The target is a NUDIX hydrolase from Bacillus, and the binding site covers several strands and their adjoining loops.

Target sequence: MEEVKVVYALIKSKCNQILMVDNHEGHWSLPGGRVEPDETLIEAAIREVYEETGFEVEIGNLIAVNEAKYVKRNHHAILFTFEARIVGGTEAIKKPNEILQIEWVDIEQANERMPYYSGGLNKMLTGYALYNNQGTIG

Starting minibinder, 69 residues: MTKTEKLIAKFSEWAPKQYRSMLRAIAMAADLLGVGTPEFEKAVKEATESFKKSIEYRFKELLEKIAAQ

Co-folded model of the target and the binder:
Amino acid sequence: MEEVKVVYALIKSKCNQILMVDNHEGHWSLPGGRVEPDETLIEAAIREVYEETGFEVEIGNLIAVNEAKYVKRNHHAILFTFEARIVGGTEAIKKPNEILQIEWVDIEQANERMPYYSGGLNKMLTGYALYNNQGTIG
Amino acid sequence: MTKTEKLIAKFSEWAPKQYRSMLRAIAMAADLLGVGTPEFEKAVKEATESFKKSIEYRFKELLEKIAAQ
Repeated sequence: MEEVKVVYALIKSKCNQILMVDNHEGHWSLPGGRVEPDETLIEAAIREVYEETGFEVEIGNLIAVNEAKYVKRNHHAILFTFEARIVGGTEAIKKPNEILQIEWVDIEQANERMPYYSGGLNKMLTGYALYNNQGTIG
Repeated sequence: MTKTEKLIAKFSEWAPKQYRSMLRAIAMAADLLGVGTPEFEKAVKEATESFKKSIEYRFKELLEKIAAQ
């Protein structure tokens, strides 16, 4: 099984709405994607949010880690979800071949779309873990 | 419904949402940046271009799918 790292960004508006992307025909997720070679998790999250939504973000705390084995893709995925806040950019789809649409949805709808966050997004928003990039250690 | 009619129906449901998303982006930019600023004008241009690219890509995809029947 190929080991893959995936990052997601949880972006909440002042009106308690969650930014979501449609990856094709109802495959909704938080903005995010696969970490590329030589990227940190933070770099990948910033890049993916920009590519999918046009927003520039600052990444905050780690709020969830999910692990899944996707048999059909032959992937063993570790998925990291970070809080993020918008610091720039304009809502825009940069990769229309990958992203069908963007929506701001309430937390209840976000929970319905993402049942794999145990206890729901409200629980995730009350906890966190520190993320430390130690860089390259010689 | 024919396969073609189903394809057109999906596009027809999706496309107005993209128009509304563009308008939402412009409205957020107006609130954040202020109407009449160079930053606002740039944001409007980017939102408009994003809308056009999405419509063009998915319309081309629609035509390819219709032709492949």

All structures and binding outcomes here come from computation, not experiment.

On the binder's first helix, W14 meets target L100 and Q101, S21 and R24 engage target E91, and M28 rests on target F55. The second helix follows the target loop from T90 to N97. Each trial mutates the parent sequence, meaning the best design so far, and is compared with it. Mutations always refer to the binder.

Problem: What does R24M+Y57T, a change on each helix, do?

Solution: Predicted binding is far weaker. In the parent, R24 forms a salt bridge with target E91, and Y57 lies against target P96 and N97. The variant cannot be placed reliably, and the trial does not separate the two mutations.

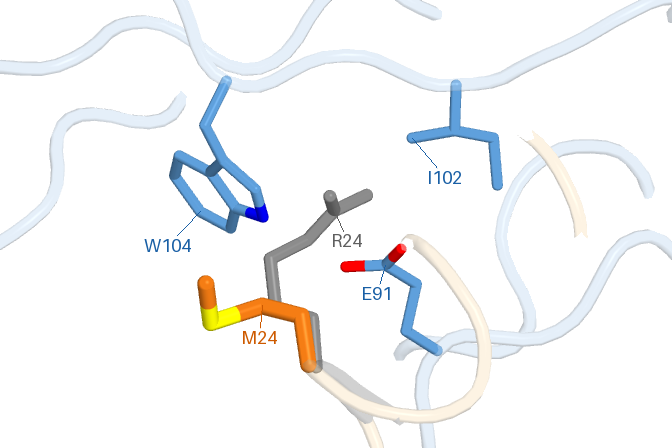
R24M near target E91, I102 and W104, with the old side chain gray, the new one orange and target residues blue. Dashes in these pictures mark polar contacts in a single prediction; the text follows the consensus of the predictions, so the two can differ.

Problem: How does R58N, on the second helix, fare?

Solution: It gives a predicted gain and joins the parent sequence. R58 hydrogen-bonds to the backbone of target P96 and leans on L100, whereas N58 only grazes these and target H24. Binder S21 also loses its hydrogen bond to target E91, so the contacts do not explain the gain.

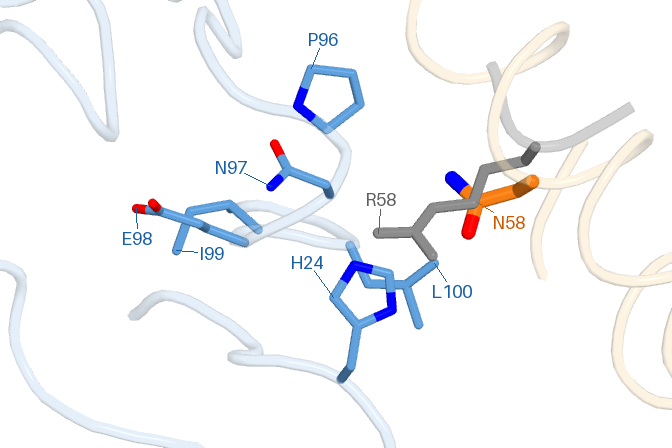
R58N beside target H24, P96 and L100.

Problem: What follows from W14Y+Q18R on the first helix?

Solution: A large predicted loss follows, with no dependable pose. W14 covers target L100 and Q101 and hydrogen-bonds to the L100 backbone, while Q18 makes only faint contact nearby. Tyrosine may fail to reproduce tryptophan's fit, though either mutation could be responsible.

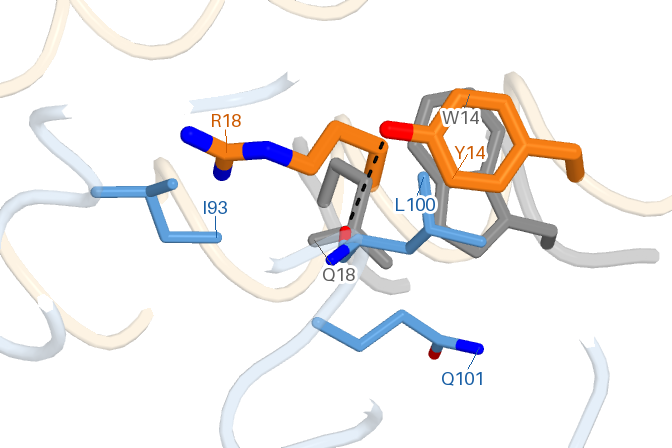
W14Y+Q18R with target I93, L100 and Q101.

Problem: L33Y+A43G enlarges a first-helix residue and shrinks a second-helix one. What happens?

Solution: Predicted binding is far stronger, and both mutations are carried forward. L33 has no lasting contact, but Y33 hydrogen-bonds to the backbone of target G89. A43 rests on target T90, which G43 hardly reaches. Binder R24 gains packing against target W104 and a hydrogen bond to the I102 backbone, and binder A25 settles against target E91. The pair may let the helices sit closer, but neither mutation can be credited alone.

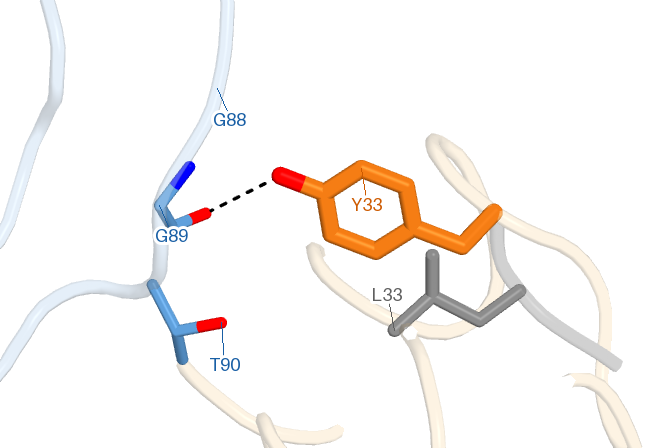
L33Y beside target G88, G89 and T90.

Problem: What about another second-helix glycine, A47G?

Solution: This is a predicted loss. A47 brushes target T90 and E91, and G47 brushes only E91. Binder R24 loses its contacts with target I102 and W104, which may outweigh additions such as a salt bridge from binder E46 to target K94. Glycine may also loosen the helix.

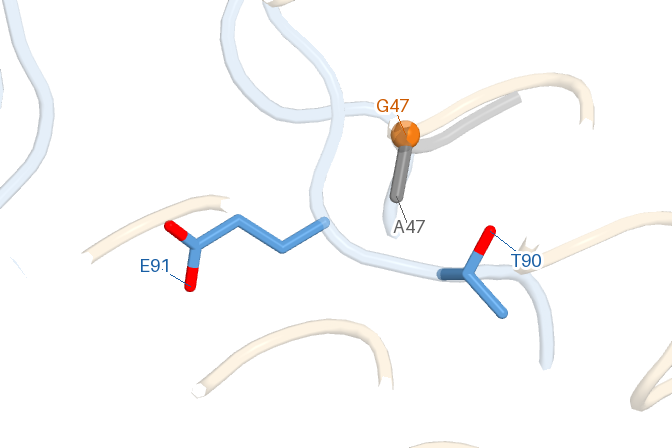
A47G near target T90 and E91.

Problem: How does L32M, on the first helix, compare?

Solution: Predicted binding is stronger, and M32 enters the parent sequence. L32 has no consistent partner, while M32 lies against target I86 and G88. The longer, flexible side chain probably reaches a nonpolar strand surface that leucine misses.

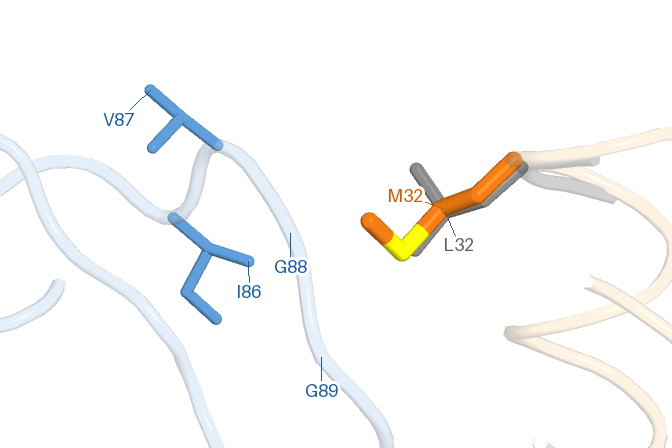
L32M alongside target I86, V87, G88 and G89.

Problem: What is the effect of A25T on the first helix?

Solution: The predicted loss is large. Like alanine, T25 sits against target E91, and it adds hydrogen bonds to E91 and W104. However, the binder shifts, and despite other new contacts, W14 loses its hold on target L100 and Q101. The branched side chain seems too bulky for the original arrangement.

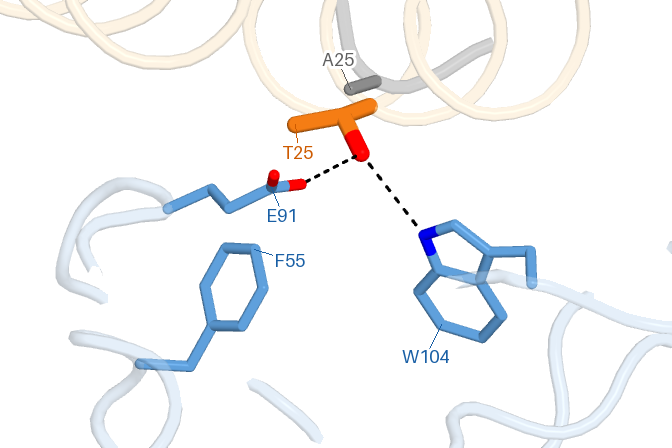
A25T among target F55, E91 and W104.

Problem: Where does M28L+Y57K, involving both helices, lead?

Solution: It leads to much weaker predicted binding, and no trustworthy pose emerges. In the parent, M28 contacts target F55, and Y57 covers target P96 and N97. A branched leucine or a charged lysine could fit those surfaces poorly, but their effects cannot be told apart.

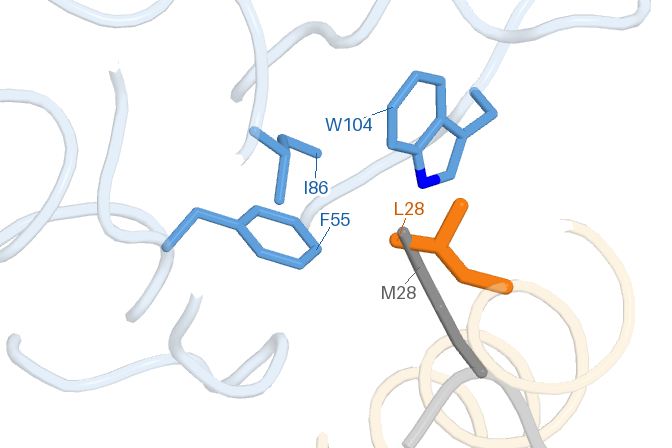
M28L near target F55, I86 and W104.

Problem: S50D puts a negative charge on the second helix. What results?

Solution: A large predicted loss results. S50 touches target A92 and hydrogen-bonds to the I93 backbone. D50 keeps the A92 contact but trades that bond for packing and a salt bridge with target K94. Binder R24 and M32 also lose packing on target W104 and I86, respectively. New polar contacts, here and elsewhere, apparently cannot replace serine's close fit.

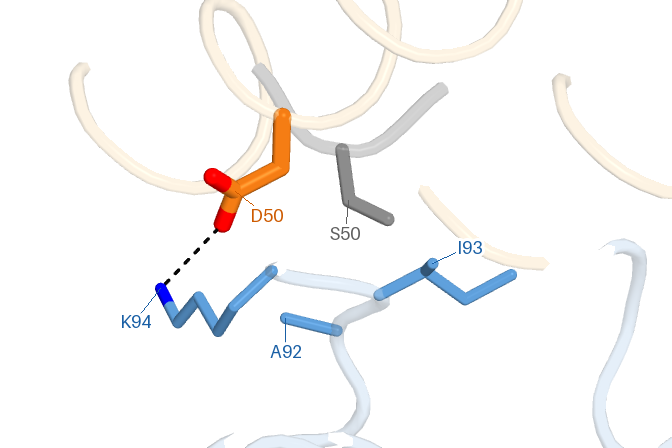
S50D beside target A92, I93 and K94.

Problem: What does Y57Q do on the second helix?

Solution: Predicted binding becomes far weaker. Both side chains contact target P96 and N97, so the contacts alone offer no explanation. A flat aromatic ring plausibly stacks on proline better than glutamine can, which would also fit the losses in variants containing Y57T and Y57K.

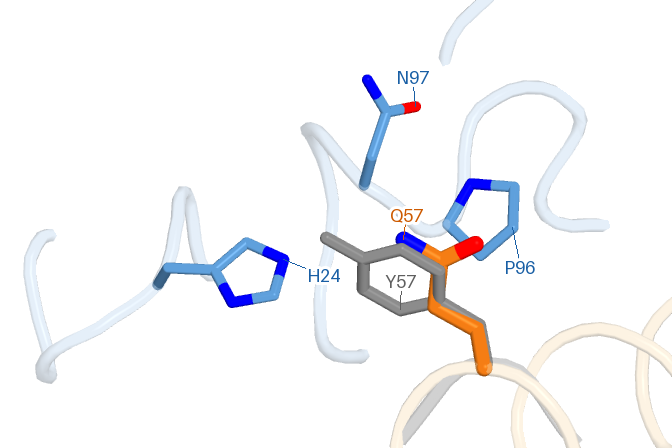
Y57Q with target H24, P96 and N97.

Problem: How does S54E, also on the second helix, turn out?

Solution: It brings a large predicted loss. S54 skims target I93 and P96, whereas E54 lies along target K94 and forms a salt bridge with it. The binder moves, and W14 leaves target L100 and Q101 for I93 and P96. As with A25T, displacing W14 may cost more than the new contacts return.

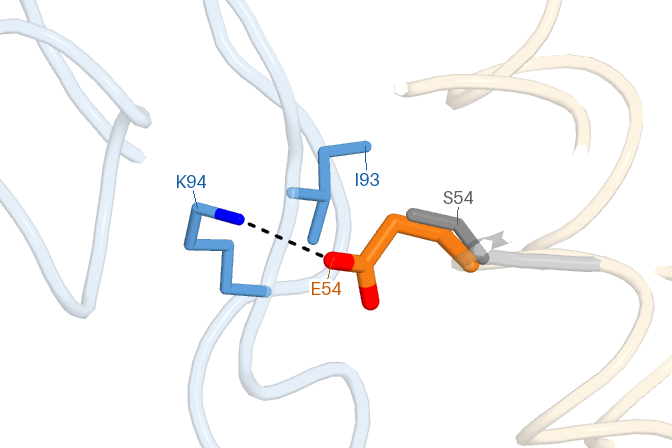
S54E near target I93 and K94.

Problem: What does Q18R do by itself?

Solution: Predicted binding is essentially unchanged, so the parent sequence stays. Q18 lightly touches target I93, L100 and Q101. R18 presses on I93, while binder M32 loses contact with target I86. This points to W14Y as the likely cause of the earlier paired loss, although the parent has since changed.

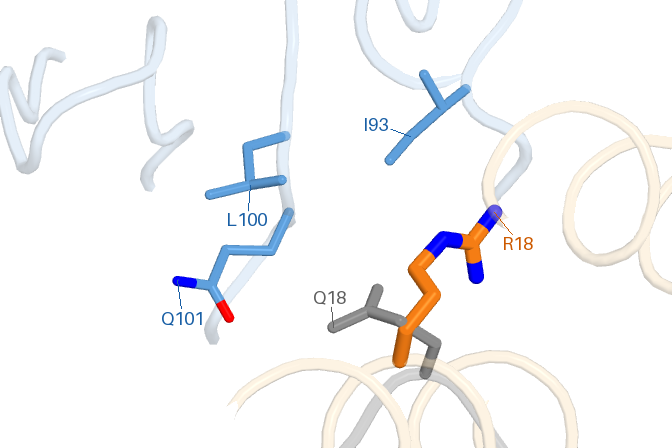
Q18R beside target I93, L100 and Q101.

Problem: And S21Q, a longer polar side chain on the first helix?

Solution: The prediction stays about level, and the mutation is not kept. S21 is only just in contact with target E91 and I102. Q21 rests on E91 and hydrogen-bonds to its side chain and backbone. Those bonds may merely repay the cost of shedding water and fixing a flexible side chain.

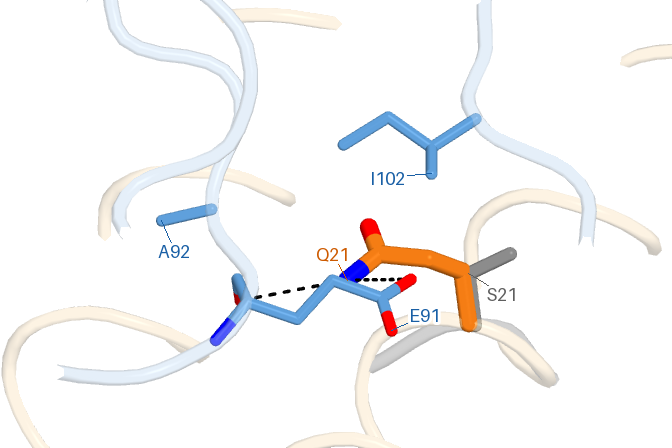
S21Q with target E91, A92 and I102.

Problem: What happens when S50L makes that position nonpolar?

Solution: Predicted binding is much weaker, with no reliable placement of the binder. Leucine lacks serine's hydroxyl for bonding to the backbone of target I93, and it may crowd A92. Together with S50D, this suggests a need for a small hydrogen-bonding side chain.

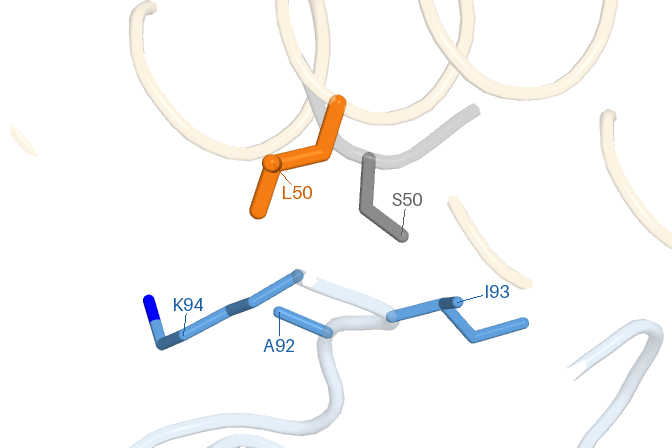
S50L near target A92, I93 and K94.

Problem: How does a polar ring, A25H, fare on the first helix?

Solution: The outcome is a large predicted loss. Alanine's methyl group fits against target E91, whereas the histidine variant has no convincing pose. Lack of room is the likely reason.

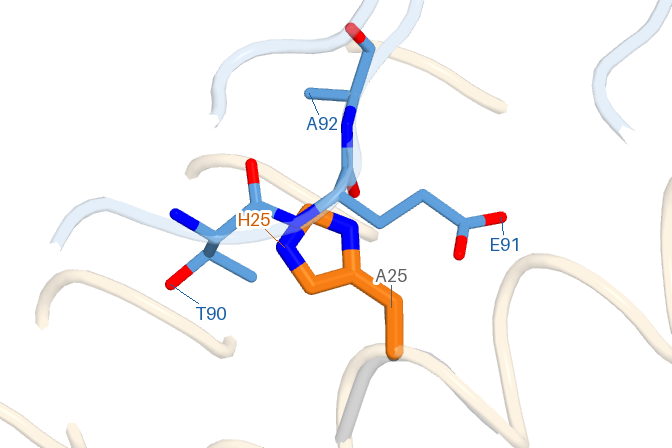
A25H beside target T90, E91 and A92.

Problem: What does A25Y do at the same position?

Solution: Predicted binding is again far weaker, and the binder cannot be positioned with confidence. Threonine, histidine and tyrosine differ in chemistry but are all larger than alanine, which suggests that space beside target E91 is tight.

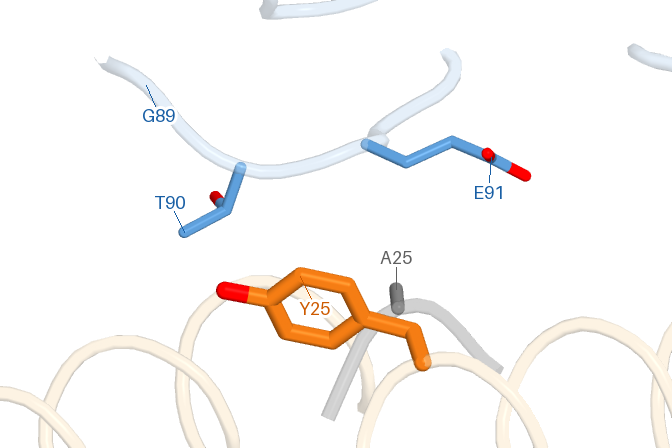
A25Y near target G89, T90 and E91.

The best design in the series carries L32M+L33Y+A43G+R58N, and its predicted binding is far stronger than the start's, with a confidently modelled interface.

Final sequence: MTKTEKLIAKFSEWAPKQYRSMLRAIAMAADMYGVGTPEFEKGVKEATESFKKSIEYNFKELLEKIAAQ

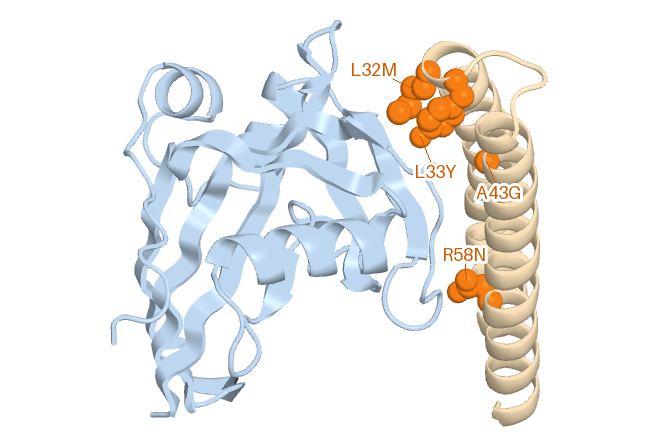
The final complex, with the target pale blue, the binder pale orange and side chains that differ from the start shown as orange spheres.

For this target, the predictions favor a first helix that lays large side chains across the strands. Binder W14 covers target L100 and Q101 and bonds to the L100 backbone, R24 lies on target W104, M28 meets target F55, and M32 reaches target I86 and G88. Along the loops, they favor a small A25 against target E91, a compact S50 bonding to the backbone of target I93, and an aromatic Y57 over target P96 and N97. Y33, which bonds to the backbone of target G89, is favored together with G43, and asparagine is preferred to arginine at binder position 58.

The predictions argue against enlarging binder positions 25 or 50, removing the ring at 57, placing glycine at 47, or dislodging W14. Acidic residues at 50 or 54 bring predicted losses despite salt bridges to target K94, and extra contacts from 18 or 21 add no predicted benefit. A new contact appears most useful when it leaves the existing fit intact.